User: The target is subunit IIB of an Actinomycetes PTS glucose/sucrose transporter: MTTAQPAPPYPGDKYQATAAVLRDLLGGSGNITALEHCVTRLRLSLTERSLVNDTALRDHPAVLGVLERDTFQIIVGPAAVAPLTAALRHLLGPDADS

The starting binder is a nanobody, numbered sequentially: QVQLVESGGGVVQPGRSLRLSCAASGFTFENSNMGWYRQAPGKQRELVASIQVDTGSTNYADSVKGRFTISRDNSKNTMYLQMNSLKPEDTAVYYCAKWFFRSGRLRRYWGQGTQVTVSS

Predicted complex (target, then binder):
């Protein structure tokens, strides 16, 4: 009998599952200090660049490319960028402080 | 009021161990992303270790991997950092932190810090 635990990302909700993997490859929620997106790219600020698992990130199927300019940028394409950003914001830290 | 109180710092010789504790209050401990930062003299505060609330996944700075272990005890509202094989470069003020994401930006609460000094 499996133990009760928080519901996993829905099997058909690929953006929640992808977001959790990317969050961990980027060094966890505490490593990501800002998150925005443009038409095809996630744009992130990171506390510690060395926490990024570069090989696994670049090889992930959702990642079409990585650019490092003024921010750390991940190309995910125009269809995925908005829902993936939303999923990441949800995982990075709920606002519920009580 | 959010409170984070670190303890367990001290002066030790290289190769020794310390365990830091972070007693937390004023928020739902088990629902918060938390971690340890440190700040060496003349350097910026850096993330050392963190633990994700949703999965329990941990992340460590390369400089401490294999030597430091982060853990949480939800029944005591306390987070720990076990620091083994300490080196002089680990000398810093260690800070407990919790954080959340709002309006596209990370927001952090900090403890007052505990000094760790590693010297012969």
């Amino acid at each position: 009998m499996t133990t009760a635990q928080p519901a996993p990302p829905y099997p058909g909700d690929k953006y929640q599952a992808t977001a959790a993997v990317l969050r961990d490859l980027l060094g966890g929620s505490g490593n990501i200090t800002a998150l925005e997106h443009c038409v095809t790219r996630l744009r992130l600020s990171l506390t510690e660049r060395s926490l990024v698992n570069d090989t696994a990130l670049r090889d992930h199927p959702a990642v079409l490319g990585v650019l490092e300019r003024d921010t750390f940028q991940i190309i995910v394409g125009p269809a995925a960028v908005a829902p993936l950003t939303a999923a990441l914001r949800h995982l990075l830290g709920p606002d519920a402080d009580s | 009021q959010v409170q984070l109180v670190e303890s367990g710092g001290g002066v030790v010789q290289p190769g020794r161990s310390l365990r830091l504790s972070c007693a937390a209050s004023g928020f739902t401990f088990e629902n918060s992303n938390m971690g340890w930062y440190r700040q060496a003299p003349g350097k910026q505060r850096e993330l050392v270790a963190s633990i994700q609330v949703d999965t329990g996944s941990t992340n460590y700075a390369d400089s401490v991997k294999g030597r430091f272990t982060i853990s949480r005890d939800n029944s005591k509202n306390t987070m720990y950092l076990q620091m083994n094989s300490l080196k002089p470069e680990d000398t810093a003020v260690y800070y407990c932190a919790k954080w959340f994401f709002r309006s596209g930006r990370l927001r952090r609460y900090w403890g007052q810090g505990t000094q760790v000094t590693v010297s012969s």

Expert: All structures and binding outcomes here are computed predictions, and none has been measured.

User: The binder's Phe101, in CDR3, rests against target Ile32, Thr33, Ala34, Leu35 and Leu92. Does the F101L variant bind more poorly than the start, as my colleague thinks?

Expert: Yes, it is predicted to bind far more poorly, so the start remains the incumbent. No reliable binding pose emerges. Leucine is also hydrophobic, but probably cannot cover this patch as a flat ring does.

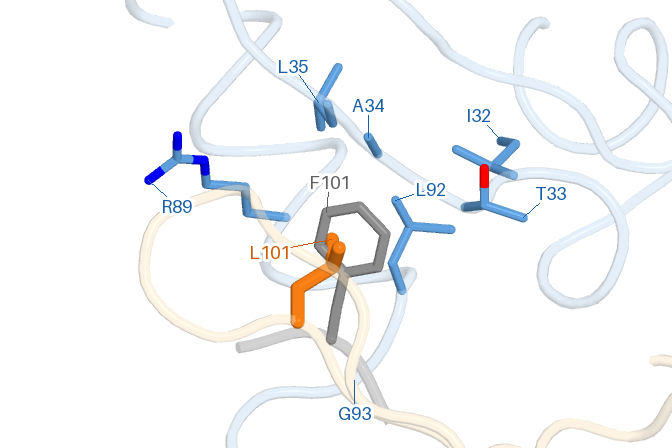
F101L near target Ala34, Leu35 and Leu92, with the old side chain gray, the new one orange and target residues blue. In every panel, a dashed line is a polar contact in that particular model; a bond that most other predictions lack is treated as absent in the text.

User: Binder Phe100 only grazes target Gly93, Asp95 and Asp97. Where does F100S stand relative to the incumbent?

Expert: Ahead in predicted binding, so it is carried forward. Ser100 hydrogen-bonds to target Asp97, suggesting that a small hydroxyl suits this acidic stretch better than a nonpolar ring. Binder Asn33 gains contacts with target Ser29 and Leu91, and binder Asp54 also reaches Leu91, while binder Phe101 leaves target Thr33.

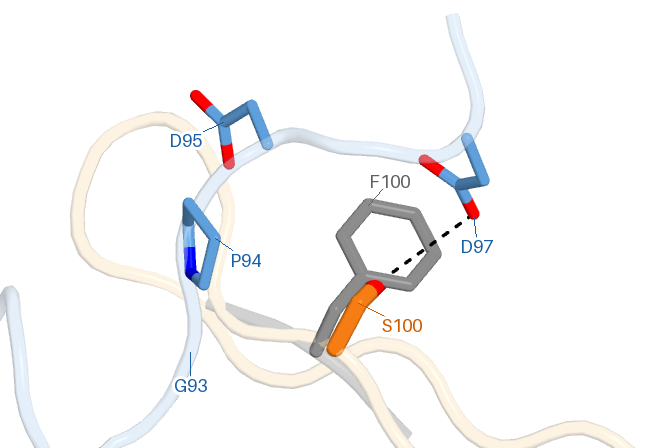
F100S beside target Gly93, Asp95 and Asp97.

User: Binder Leu106 lies against target Thr33, and their backbones share a hydrogen bond. Choose one label for L106F: beneficial, detrimental or neutral.

Expert: Detrimental, by prediction. Phe106 touches target Ile32 and Thr33 but loses the backbone bond. Hydrogen bonds from binder Gly104 and Arg108 to the target also disappear, so the bulkier ring may push CDR3 out of alignment.

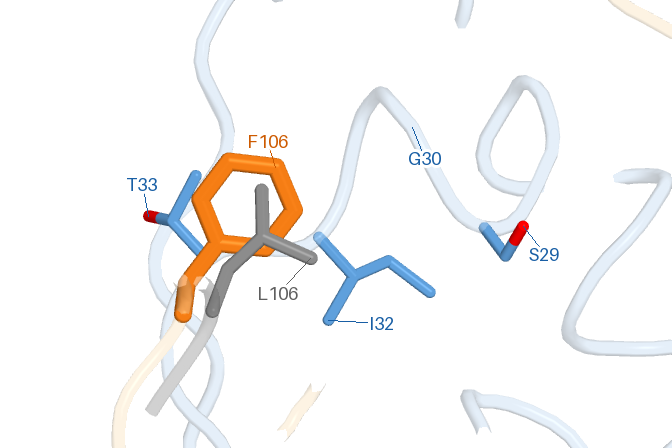
L106F with target Gly30, Ile32 and Thr33.

User: Binder Ser103 has no lasting contact with the target. Could S103K weaken the interaction?

Expert: Unlikely; binding is expected to stay similar, and the incumbent keeps serine. Lysine finds no steady partner either, which may be why it matters little, although binder Asn33 loses its packing against target Ser29.

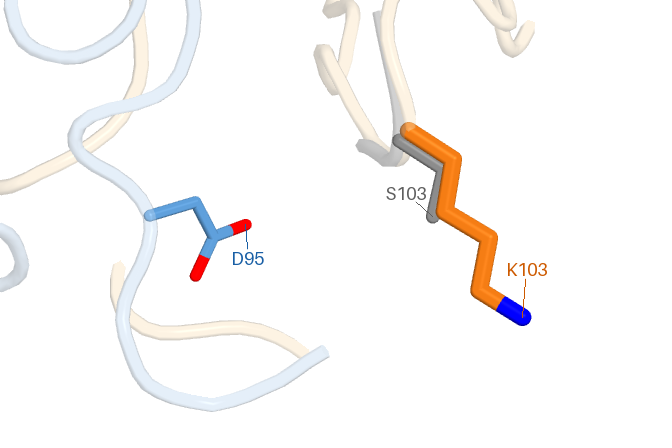
S103K shown with target Asp95.

User: Binder Arg108 hydrogen-bonds to target Thr47 and the backbone of target Gly30. My colleague expects R108K to bind more poorly than the incumbent. Do you agree?

Expert: Yes, the prediction supports your colleague. Lys108 keeps only the Gly30 bond. Binder Leu106 gains packing against target Gly30, and binder Asn33 loses it against target Ser29. These mixed changes do not establish a cause.

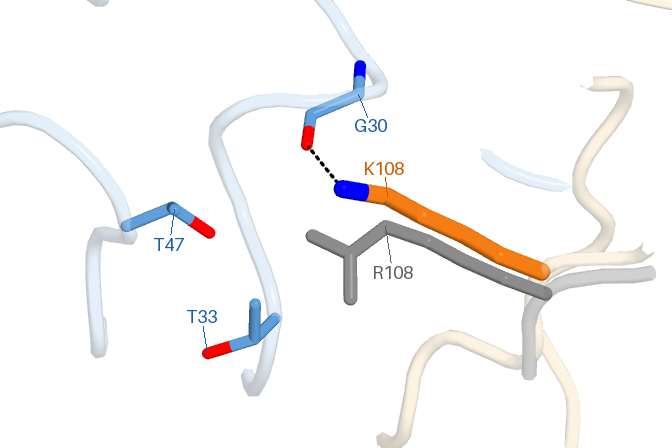
R108K near target Gly30, Thr33 and Thr47.

User: In the incumbent, Phe101 contacts target Ala34, Leu35, Arg89 and Leu92. Where does F101W place?

Expert: Far behind in computed binding, with no dependable placement on the target. The larger indole may not fit, so aromatic character alone seems insufficient.

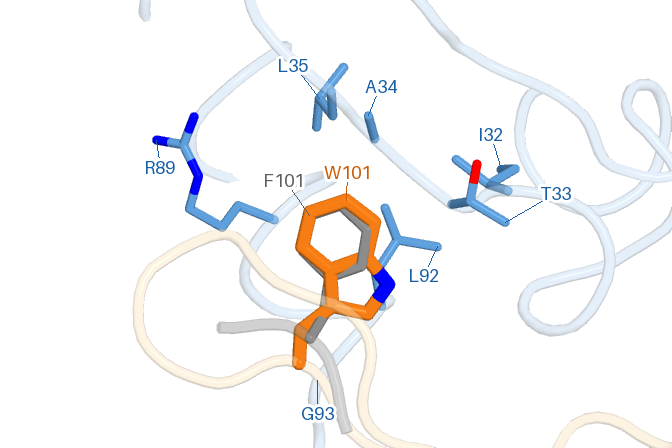
F101W among target Ala34, Leu35, Arg89 and Leu92.

User: R108N puts a short amide in place of the binder arginine that bonds to target Gly30 and Thr47. Is that beneficial, detrimental or neutral?

Expert: Strongly detrimental in the prediction. The complex is too uncertain to assign contacts, leaving the size of the drop unexplained.

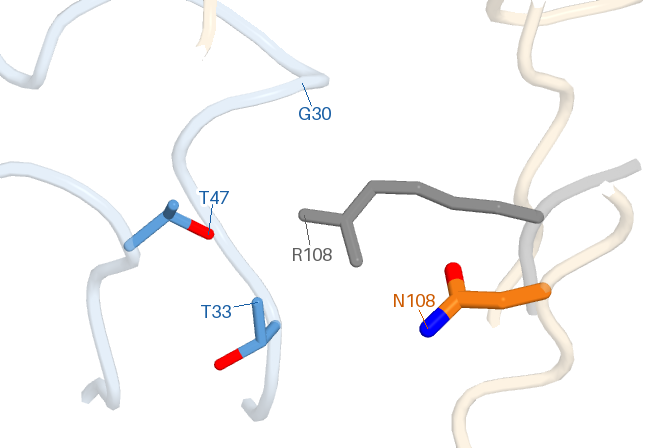
R108N alongside target Gly30, Thr33 and Thr47.

User: Could R108Q, replacing that same arginine with a longer amide, weaken the interaction?

Expert: Unlikely; it is predicted to strengthen it, and joins F100S in the incumbent. Gln108 holds no steady target contact. Binder Leu47 gains packing against target Asn31, while binder Trp99 loses its hydrogen bond to target Ser29. The contacts do not explain why glutamine outranks the others, but arginine's bonds appear dispensable.

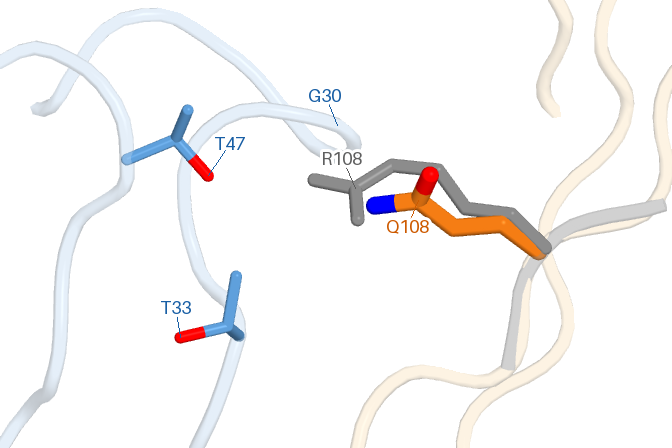
R108Q with target Gly30, Thr33 and Thr47.

User: Binder Asp54, in CDR2, forms a salt bridge with target Arg23 and touches target Leu91. Is it true, as my colleague suspects, that D54L binds more poorly?

Expert: Yes, predicted binding falls sharply, and no credible pose remains. Leucine cannot pair with arginine's positive charge, so losing the salt bridge is the likely cost.

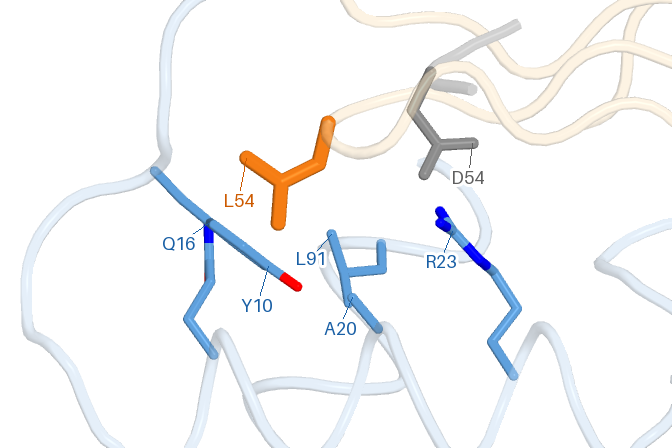
D54L near target Ala20, Arg23 and Leu91.

User: Binder Ser100 hydrogen-bonds to target Asp97. How does S100V compare with the incumbent?

Expert: It falls behind in modelled binding. Val100 loses that bond and merely brushes target Asp95. Binder Tyr37, Trp99 and Phe101 gain contacts with target Gly30, Ser29 and Ile32 respectively, but these apparently fail to make up for a nonpolar group beside the acidic stretch.

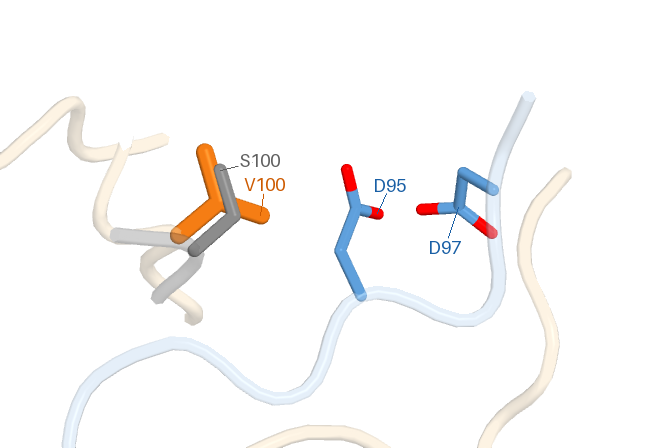
S100V beside target Asp95 and Asp97.

User: F101G removes the binder ring that sits against target Ala34, Leu35 and Leu92. Which label applies: beneficial, detrimental or neutral?

Expert: Detrimental, by a large predicted margin, and without a trustworthy pose. Glycine presumably leaves the hydrophobic patch uncovered and may also loosen CDR3.

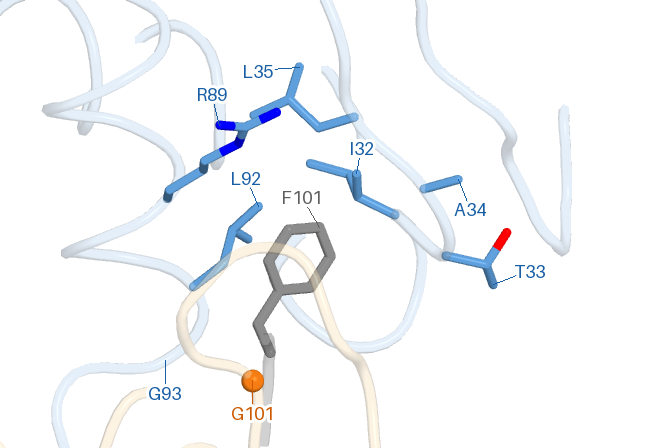
F101G laid onto the earlier design's pose, with target Ala34, Leu35 and Leu92.

User: Binder Ser57, in CDR2, hydrogen-bonds to target Asp24. Could S57H weaken binding?

Expert: Yes, it is expected to weaken it greatly. The binder has no well-defined position on the target. Histidine can form hydrogen bonds, but its ring may be too bulky where serine's short hydroxyl reaches the aspartate.

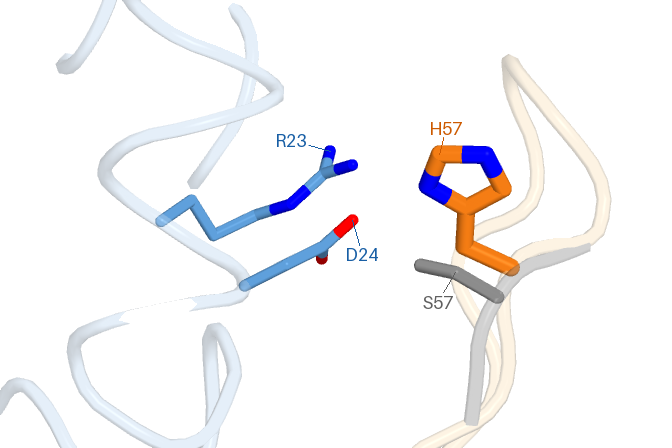
S57H next to target Arg23 and Asp24.

User: S100D replaces the binder serine bonded to target Asp97. My colleague thinks this variant binds more poorly. What is your opinion?

Expert: The prediction agrees, placing it far below the incumbent with no reliable complex. A carboxylate would probably be repelled by target Asp95 and Asp97, so polarity alone seems not to be enough.

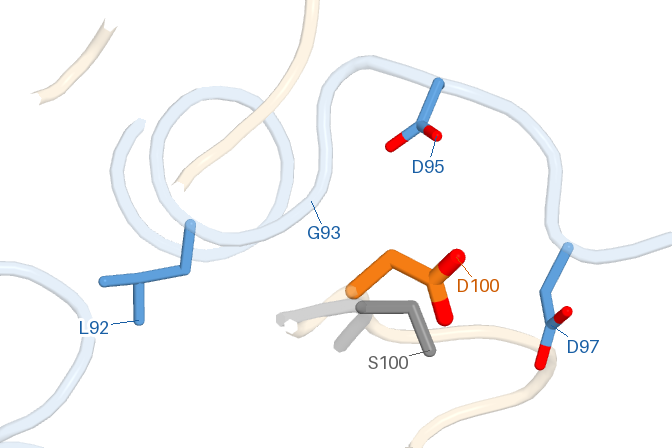
S100D laid onto the earlier design's pose, with target Asp95 and Asp97.

User: Binder Gln52, in CDR2, lies against target Arg23, Gly28 and Ser29, hydrogen-bonding to the arginine and serine. Where does Q52G stand?

Expert: Far behind the incumbent in predicted binding. Its pose is unresolved, plausibly because glycine removes both the packing surface and the amide that links those target residues.

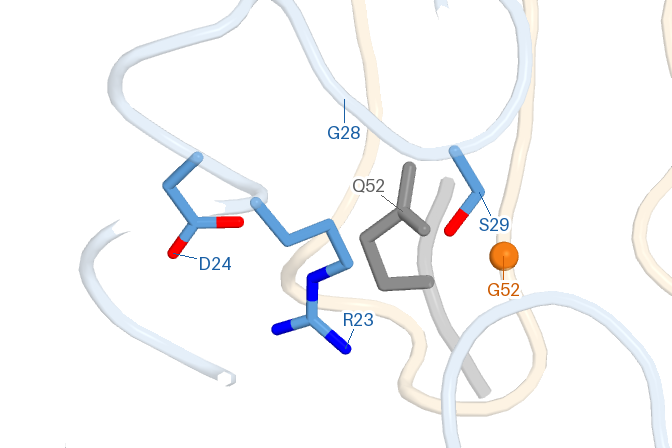
Q52G among target Arg23, Gly28 and Ser29.

User: F101E puts glutamate where the binder's ring meets target Ala34, Leu35 and Leu92. Beneficial, detrimental or neutral?

Expert: Severely detrimental, as computed, with no convincing bound arrangement. Burying a charge against these nonpolar side chains would probably cost favorable interactions with water.

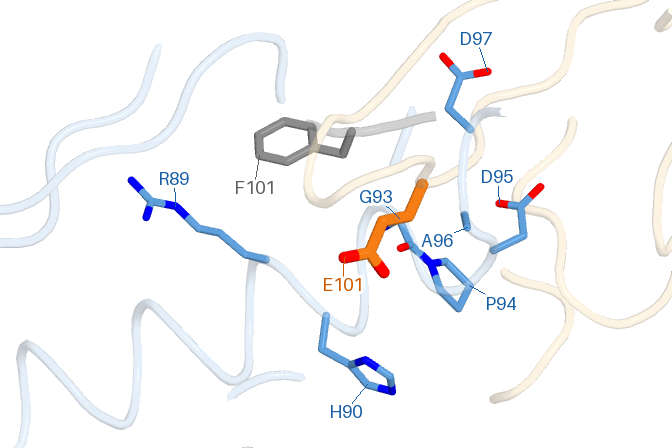
F101E laid onto the earlier design's pose, with target Arg89, His90 and Asp95.

User: Binder Trp99, in CDR3, rests on target Ser29 and Gly30. Could W99F weaken the interaction?

Expert: Unlikely; modelled binding improves, and this variant becomes the incumbent. Phe99 covers the same residues. Binder Val53 now meets target Pro94, and binder Ser100 hydrogen-bonds to target Asp95, although binder Gln52 and Asn59 lose bonds to the target backbone. The smaller ring may let neighboring residues settle more favorably.

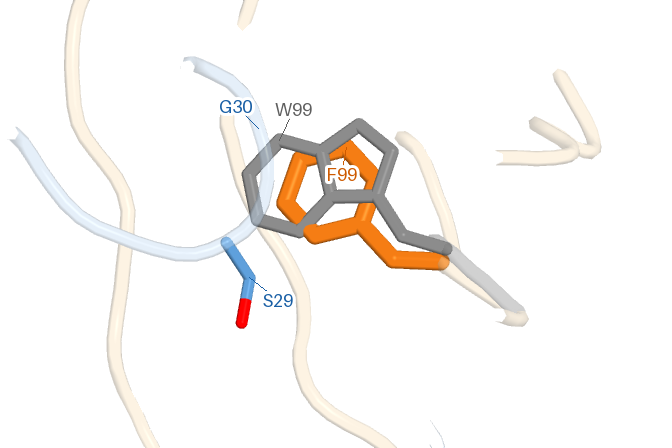
W99F beside target Ser29 and Gly30.

User: Binder Asp54 still pairs with target Arg23 and touches target Leu91. Does D54V bind more poorly, as my colleague believes?

Expert: Yes, far more poorly by prediction, and no clear pose is found. As with leucine, a hydrophobic side chain seems unable to replace the charge pair.

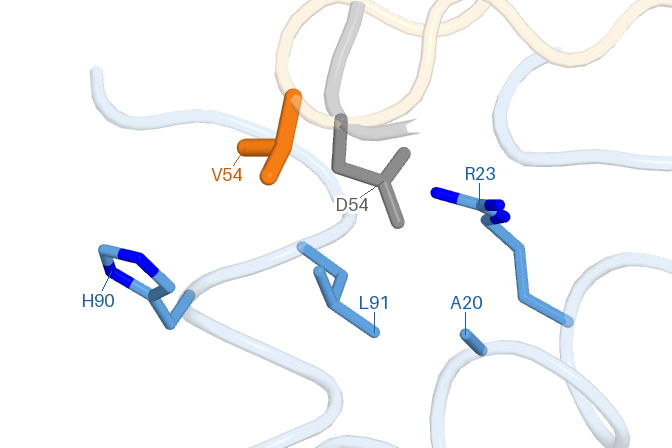
D54V near target Ala20, Arg23 and Leu91.

User: Which variant is best overall?

Expert: The one combining W99F, F100S and R108Q, predicted to bind far better than the start and with a confidently modelled interface: QVQLVESGGGVVQPGRSLRLSCAASGFTFENSNMGWYRQAPGKQRELVASIQVDTGSTNYADSVKGRFTISRDNSKNTMYLQMNSLKPEDTAVYYCAKFSFRSGRLRQYWGQGTQVTVSS

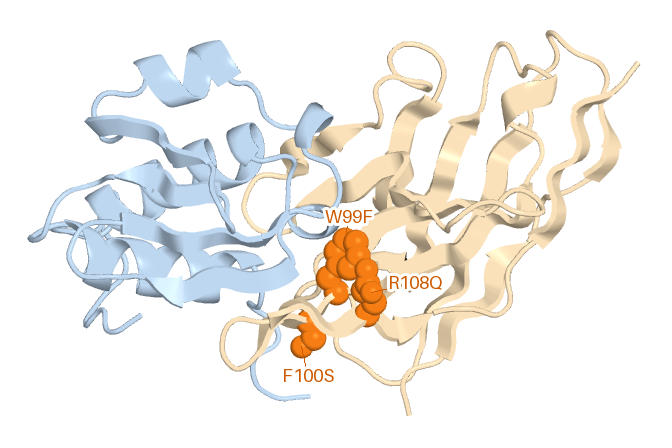
The final complex, with the target pale blue, the binder pale orange and side chains that differ from the start as orange spheres.

User: What does this target want from a binder?

Expert: In the binder's CDR3, the predictions favor closely fitted hydrophobic groups: Phe101 against target Ala34, Leu35, Arg89 and Leu92, and Phe99 over target Ser29 and Gly30. Binder Gly104 and Leu106 add backbone hydrogen bonds to target Leu35 and Thr33. Binder position 100 does best with a small, uncharged hydroxyl facing target Asp95, which also forms a salt bridge with binder Lys98.

In CDR2, they favor matched polar partners: binder Asp54 with target Arg23, binder Gln52 with target Arg23 and Ser29, and binder Ser57 with target Asp24. Glutamine is preferred at binder position 108 for unclear reasons, while 103 accepts serine or lysine.

The predictions argue against replacing the binder's Phe101, stripping the side chain from 52, making 54 hydrophobic, adding bulk at 57 or 106, using lysine or asparagine at 108, or placing a nonpolar or acidic residue at 100.